# Designing an antibody Fv against PurS

The target is phosphoribosylformylglycinamidine synthase subunit PurS, from Bacteria candidate phyla.

Target sequence: MFKVKIYISLKEGVADPQGITIKNALDSLGYSGVERVRYGKYLQVYLKNSDKKKLQKKIDDMCKKILVNPVIESYEYEIEEVK

Starting heavy chain (HC) and light chain (LC), each numbered sequentially: VH: EVQLQQSGPELVKPGASVKMSCKASGYGLIFAPIHWVKQKPGQGLEWIGYIIIRNGKLKYNEKFKGKATLTSDKSSSTAYMELSSLTSEDSAVYYCARLTPENYWGQGTLVTVSA VL: DIVMTQSPATLSVTPGDRVSLSCRASQSIDELLHWYRQKSHESPRLLIKYADELESGIPSRFSGSGSGSDFTLSINSVEPEDVGVYYCQNNFLFVATFGSGTKLEIK

In silico complex, binder last:
Amino acid sequence: MFKVKIYISLKEGVADPQGITIKNALDSLGYSGVERVRYGKYLQVYLKNSDKKKLQKKIDDMCKKILVNPVIESYEYEIEEVK
Amino acid sequence: EVQLQQSGPELVKPGASVKMSCKASGYGLIFAPIHWVKQKPGQGLEWIGYIIIRNGKLKYNEKFKGKATLTSDKSSSTAYMELSSLTSEDSAVYYCARLTPENYWGQGTLVTVSA
Amino acid sequence: DIVMTQSPATLSVTPGDRVSLSCRASQSIDELLHWYRQKSHESPRLLIKYADELESGIPSRFSGSGSGSDFTLSINSVEPEDVGVYYCQNNFLFVATFGSGTKLEIK
């Protein structure tokens, strides 16, 4: 079985309303020195009985078609074999 | 804009060491494998290894173990490669690159080993 | 480890020709095959990923085919700007393996 760790973030220059809202809240609570907050997604996808040779393209397809908005987000991933 | 910016050319003597850098622009690149590739003048591309800047996870081509040392600095978003015990066979352009799923190449660092 | 073998080493053509470049893997790599072009004094540029997926911004005259161990890059009408060295590359489990390259020249 494979555990796929997927890190999804907004592209540079893209507006980040959730990050801005969190930063404003931190400022209101008195946390000085917060320069920026960047909001993102982290997914763990568990794949049973996967062919190792097909795995990388399968993950790329899933990200491009469903998990990631390719206009505003980028992604990176790691593959870990687990029991 | 996503970029991999490499350090400038190096002229070094045999037996010395050299350390070059690859600065990643774009937050997401610290999660990506950053590959290092050697190209001798007029020759093909030879893979050295990769490193993930965020956590230091790495893998070497066995041919380059003992020759190349990959390190990273997360706070500066920079990958480093050090070449040791330099010989004329180490004279080459060295690229850093992100290969897939998105493709970016640095401009290359020319290393010239000369007595 | 996987060895990538490219043929021919050099290909001399006339503009407008249809050409095919071959890449063979020493073992099955399924579709994990990518094609690059390197022009003189430049970094390599990705053309085709996963054997047959055209990279954004690459002209439609480029196409890729193959699966398993035998792969082909095709240019259906060569233009003078296509001069360079073409590399195939496999990245199974993030290990990058490059072929020896095919130099494309214009007669």
């Amino acid at each position: 079985m494979f555990k796929v760790k997927i890190y999804i973030s907004l592209k540079e220059g893209v507006a980040d309303p959730q990050g801005i809202t969190i930063k404003n809240a931190l400022d209101s609570l008195g946390y000085s020195g917060v320069e920026r907050v960047r909001y993102g997604k982290y997914l763990q996808v568990y794949l049973k009985n996967s062919d190792k040779k097909k795995l990388q393209k399968k993950i790329d397809d899933m990200c491009k078609k469903i998990l990631v908005n390719p206009v505003i987000e980028s992604y990176e991933y790691e593959i870990e074999e687990v029991k | 804009e996503v970029q991999l910016q490499q350090s400038g050319p190096e002229l070094v003597k045999p037996g010395a060491s050299v350390k070059m850098s690859c600065k990643a622009s774009g937050y997401g690149l610290i999660f990506a494998p950053i590959h290092w590739v050697k190209q001798k003048p007029g020759q093909g591309l030879e893979w050295i290894g990769y490193i993930i800047i965020r956590n230091g996870k790495l893998k070497y081509n066995e041919k380059f173990k003992g020759k190349a040392t990959l390190t990273s600095d997360k706070s500066s978003s920079t990958a480093y490669m050090e070449l040791s015990s330099l010989t004329s066979e180490d004279s080459a352009v060295y690229y850093c690159a992100r290969l897939t799923p998105e493709n970016y190449w640095g401009q290359g660092t020319l290393v010239t080993v000369s007595a | 480890d996987i060895v990538m073998t490219q043929s021919p080493a050099t290909l001399s053509v006339t503009p407008g020709d249809r050409v095919s470049l071959s890449c063979r893997a020493s073992q099955s790599i399924d579709e994990l095959l990518h094609w690059y072009r390197q022009k003189s004094h430049e970094s390599p540029r990705l053309l085709i990923k996963y054997a047959d997926e055209l990279e954004s911004g690459i002209p439609s005259r480029f196409s890729g085919s193959g699966s398993g161990s035998d792969f082909t890059l095709s240019i259906n009408s060569v233009e003078p700007e296509d001069v360079g060295v073409y590399y195939c590359q496999n990245n199974f489990l993030f290990v990058a393996t490059f072929g020896s390259g095919t130099k494309l020249e214009i007669k």

Structures and binding outcomes here are all predicted by a computer model, not measured.

## The antibody loops and the target surface

Q: In the first trial, what does HC G26N with LC D30H do?

A: The pair is predicted to impair binding. It adds an amide to CDR-H1 and removes an acid from CDR-L1, but neither design docks reliably, so contacts cannot explain the result. The starting design remains the baseline, the best so far.

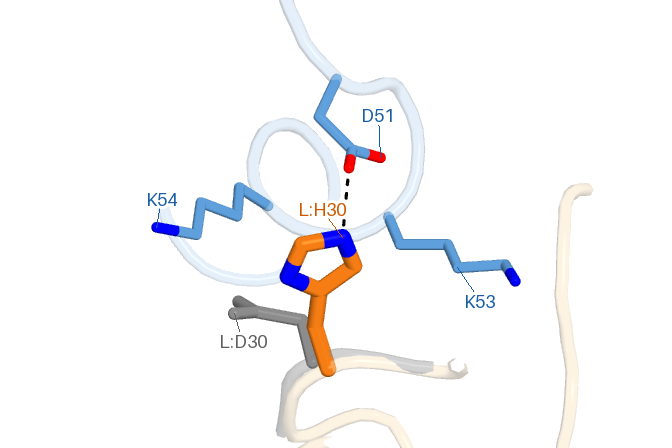
LC D30H with target D51, K53 and K54, showing the old side chain in gray, the new in orange and the target in blue. Throughout, dashed lines are the polar contacts of just the one model drawn; the text goes by what most predictions agree on, which may be fewer bonds.

Q: What about HC G26N/N55I/P101Y?

A: Binding is predicted to improve, and this becomes the baseline. A credible pose emerges, with HC Y101 of CDR-H3 lying against D60 and K64 on the target's helix and hydrogen-bonding to K64. HC N26 and HC I55 only graze target E12 and E78, respectively. The tyrosine, offering both a ring and a hydroxyl, is a plausible contributor, but this trial does not isolate it.

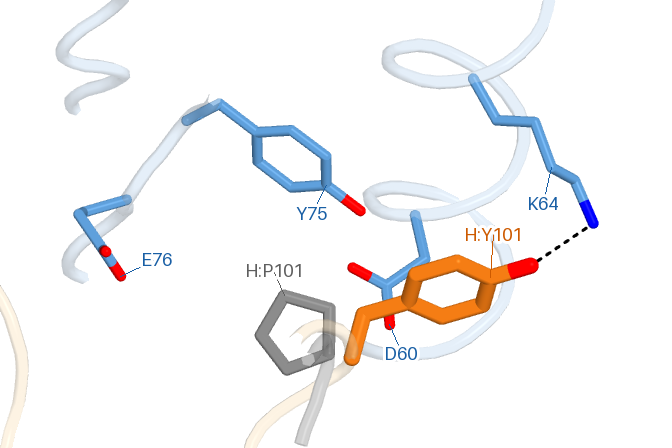
HC P101Y with target D60, K64, Y75 and E76.

Q: How does LC F92L, in CDR-L3, fare?

A: It is inferior by the score and is dropped. The phenylalanine rests against target loop residues K52 and K53, whereas the leucine variant has no dependable pose. This baseline may need the ring's broad surface against the lysines.

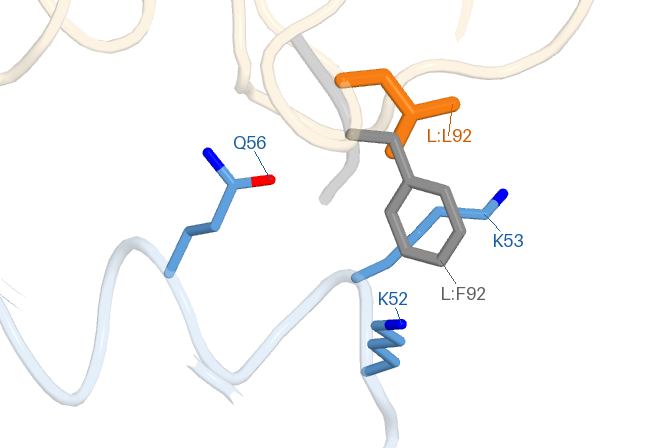
LC F92L with target K52, K53 and Q56.

Q: What follows from HC G28K with LC L93D?

A: The model finds this design more likely to bind, and both mutations stay. HC G28 only brushed target S9 and E76. The lysine stretches across the strand residues Y7, S74, Y75 and E76, and hydrogen-bonds to S9 and S74.

LC D93 trades the leucine's backbone hydrogen bond to target Q56 for one to the backbone of K53, placing an acid beside a basic loop. The pose also shifts, moving HC F31 from target E76 to E78, so the credit cannot be divided.

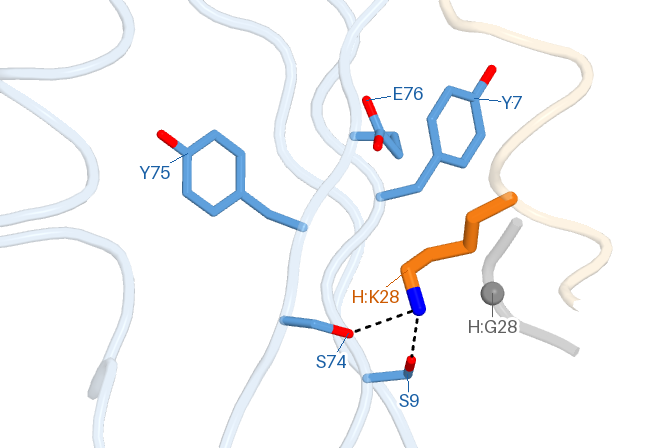
HC G28K with target Y7, S9, S74, Y75 and E76.

## The target's strands and neighboring helix

Q: What happens with HC L29N/Y101A?

A: Binding is predicted to be greatly impaired, so the baseline stands. No reliable pose survives. HC L29 had only skimmed target E76, while HC Y101 covered D60, K64 and Y75. Alanine cannot span that patch, a likely cause, though the asparagine may also disturb CDR-H1.

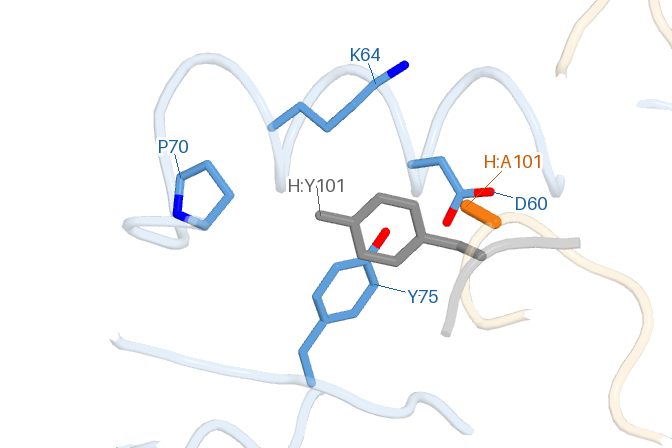
HC Y101A, laid onto the earlier pose, with target D60, K64, P70 and Y75.

Q: And with HC F31W/R54H?

A: This variant is far inferior by the score and is discarded. It no longer docks convincingly. HC F31 lay against target Y7 and E78, and HC R54 of CDR-H2 formed a salt bridge with E78, despite the like charge of target K5 nearby. Tryptophan may crowd the site, and the shorter, mostly neutral histidine is a poor substitute for arginine.

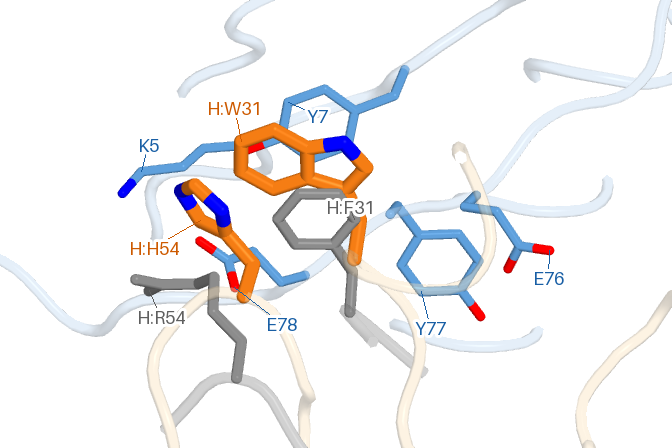
HC F31W/R54H with target K5, Y7, E76, Y77 and E78.

Q: What does HC F31H do alone?

A: It is predicted to improve binding and joins the baseline. Histidine keeps a ring against target Y7 and adds a hydrogen bond to E78, which phenylalanine cannot make. A polar ring seems to suit this mixed aromatic and acidic spot. Elsewhere, HC L29 settles against target E76, and LC L32 against target K57.

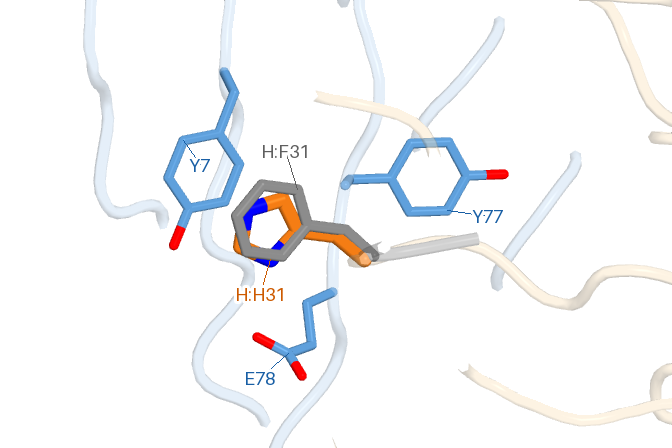
HC F31H with target Y7, Y77 and E78.

Q: Does LC E31D, in CDR-L1, matter?

A: Predicted binding is essentially unchanged, and the baseline keeps glutamate. Both acids touch K57 on the target's helix and form a salt bridge with it, suggesting that charge matters more than length.

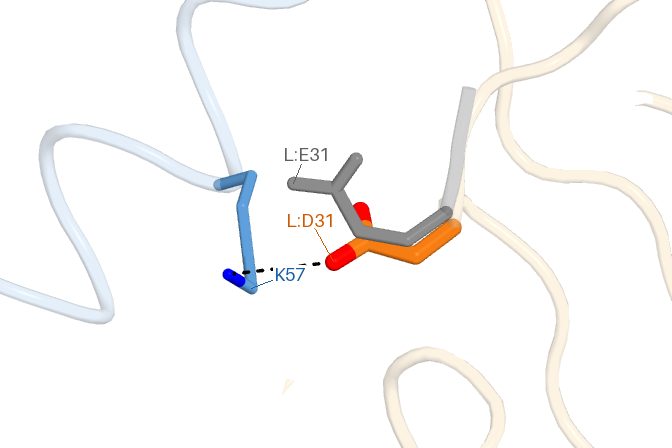
LC E31D with target K57.

Q: How does HC R54I/Y104P compare?

A: By the model it is far less likely to bind, and it is rejected. The pose becomes unreliable. Isoleucine cannot replace the arginine's salt bridge to target E78. HC Y104 had little contact with target E76, but proline could distort CDR-H3, so either mutation may be responsible.

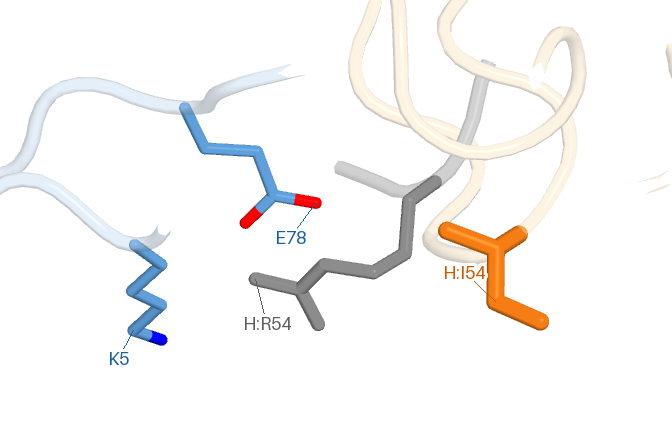
HC R54I with target K5 and E78.

## CDR-H3 and its surrounding loops

Q: What comes of HC T100N with LC F92L?

A: The pair is superior by the score and is carried forward. HC T100 only grazed target Q56 and D60. Asparagine, whose amide both donates and accepts hydrogen bonds, bonds to target D60 and Y77, linking helix and strand.

LC L92 touches target K53 and K54, just as the phenylalanine did. The same mutation scored lower on an earlier baseline, so its effect may depend on the pose, or the asparagine may outweigh its cost.

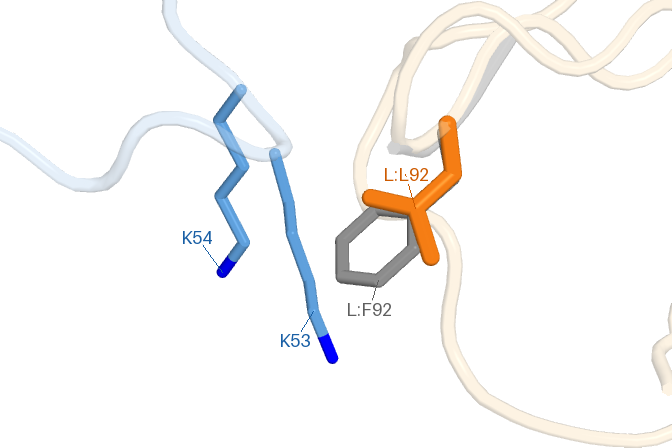
LC F92L with target K53 and K54.

Q: What is the effect of HC L29F/I55S/Y101P?

A: Predicted binding is impaired, and none is kept. Proline at HC 101 contacts target Y75 and E76 instead of D60 and K64. HC F29 has less contact with E76 than leucine had, and HC 55 remains peripheral. HC H31 and HC A32 gain backbone hydrogen bonds to target E76, but HC K28 loses contacts with Y7, S9 and S74. The gains apparently do not cover the losses.

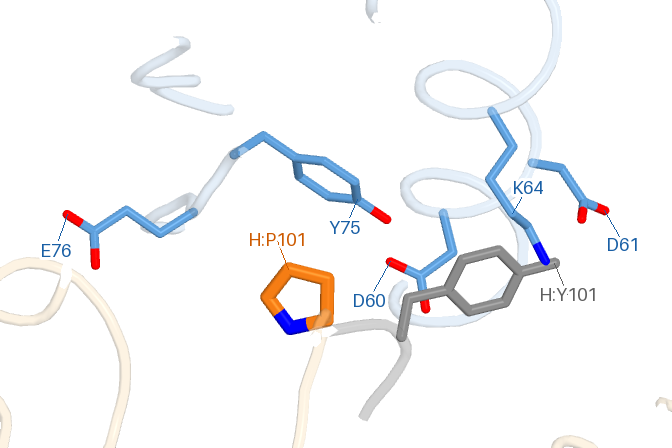
HC Y101P with target D60, D61, K64, Y75 and E76.

Q: What about HC P33H/Y101P with LC E55M?

A: The model rates this less likely to bind, leaving the baseline in place. Neither HC 33 nor LC 55 touches the target consistently, before or after. HC P101 again leaves the helix, this time for target Y75. HC R98 gains a hydrogen bond to that residue's backbone, while HC K28 loses target Y7 and S74. The repeated pattern suggests that tyrosine suits HC 101 better.

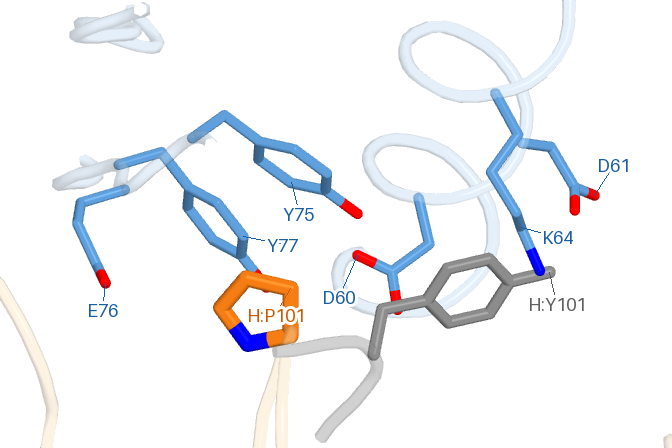
HC Y101P with target D60, D61, K64, Y75, E76 and Y77.

## CDR-H1, CDR-H2 and the charged patches

Q: What does HC K28L do?

A: The score is about level, and lysine stays. Leucine gives up the hydrogen bonds to target S9 and S74 but still covers Y7, S74, Y75 and E76. Filling this space therefore seems to matter more than charge or hydrogen bonding.

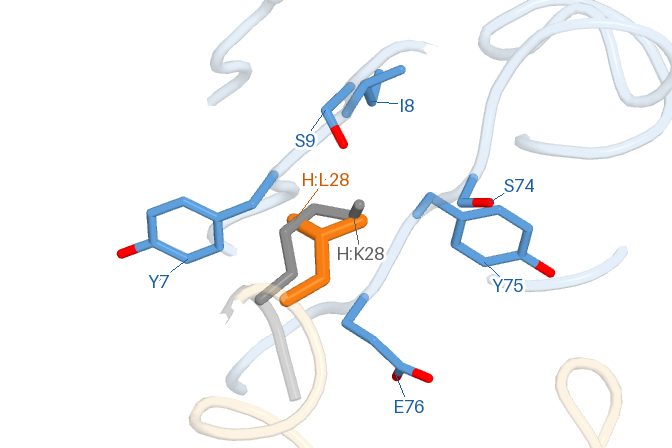
HC K28L with target Y7, I8, S9, S74, Y75 and E76.

Q: How does HC P33H/I55S fare?

A: It is predicted to impair binding severely and is dropped. HC H33 just reaches target Y77, and HC S55 grazes E78 as isoleucine did. These local changes explain little, but the pose shifts, and HC K28 loses contacts with target Y7, S9 and Y75. The mutations may act through loop shape.

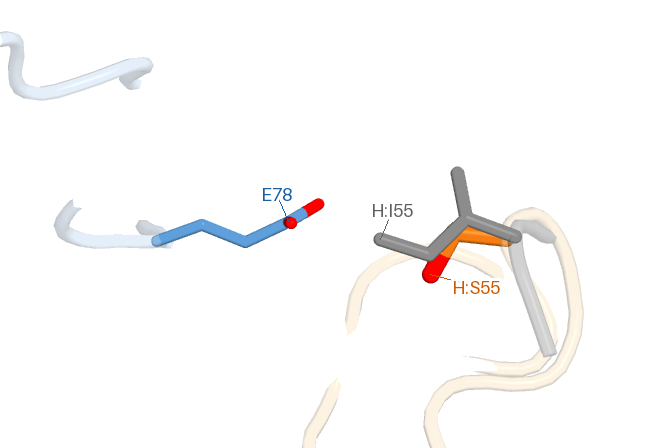
HC I55S, with the old binder laid onto the new pose, beside target E78.

Q: What if HC N26G restores the starting residue?

A: The design is about as likely to bind, by the model, so asparagine remains. Its faint contact with target S74 disappears, while HC Y27 gains contact with target Y7 and S9. In this baseline, the asparagine appears dispensable.

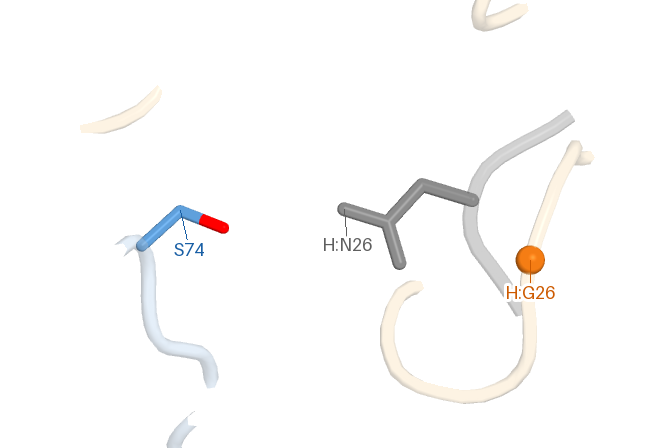
HC N26G with target S74.

Q: What results from HC R98Y with LC E31W?

A: The variant is far inferior by the score and is not adopted. No trustworthy pose remains. HC R98 had a salt bridge with target E76, and LC E31 had one with target K57. Bulky neutral rings can make neither, though lost charge and crowding cannot be told apart here.

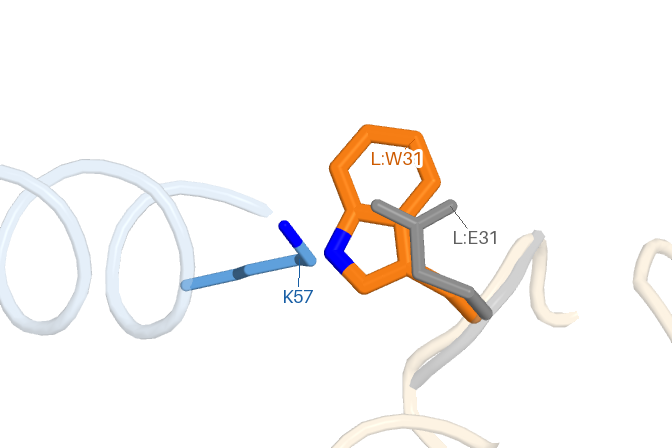
LC E31W, laid onto the earlier pose, with target K57.

## What this target wants

The best design carries HC G26N/G28K/F31H/N55I/T100N/P101Y and LC F92L/L93D. It is far superior to the start by the score, with a moderately confident predicted interface.

Its sequence: VH: EVQLQQSGPELVKPGASVKMSCKASNYKLIHAPIHWVKQKPGQGLEWIGYIIIRIGKLKYNEKFKGKATLTSDKSSSTAYMELSSLTSEDSAVYYCARLNYENYWGQGTLVTVSA VL: DIVMTQSPATLSVTPGDRVSLSCRASQSIDELLHWYRQKSHESPRLLIKYADELESGIPSRFSGSGSGSDFTLSINSVEPEDVGVYYCQNNLDFVATFGSGTKLEIK

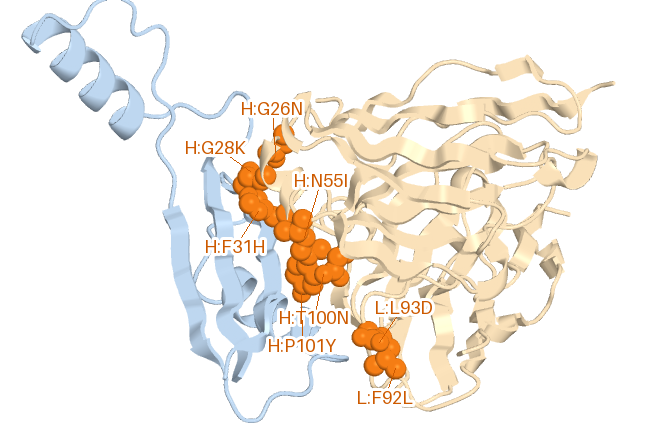
The whole final complex, with the target pale blue, the binder pale orange and side chains that differ from the start as orange spheres.

On the target's strands, the predictions favor a space-filling side chain, lysine or leucine, at HC 28, and a polar ring at HC 31 between target Y7 and E78. They also favor keeping arginines at HC 54 and HC 98, opposite target E78 and E76, although neither was changed alone.

At the helix, the favored design uses an amide at HC 100 for target D60 and Y77, and tyrosine at HC 101 against D60 and K64. Acids meet the target's lysines: LC D30 pairs with K54, either acid at LC 31 with K57, and LC E53 with K64. CDR-L3 holds the target's K52–K54 loop through side-chain contact and a backbone hydrogen bond from LC D93.

The predictions disfavor combinations that remove salt bridges, put alanine or proline at HC 101, or include HC P33H or HC I55S. Those warnings all come from grouped mutations, so the cost of each individual change remains uncertain.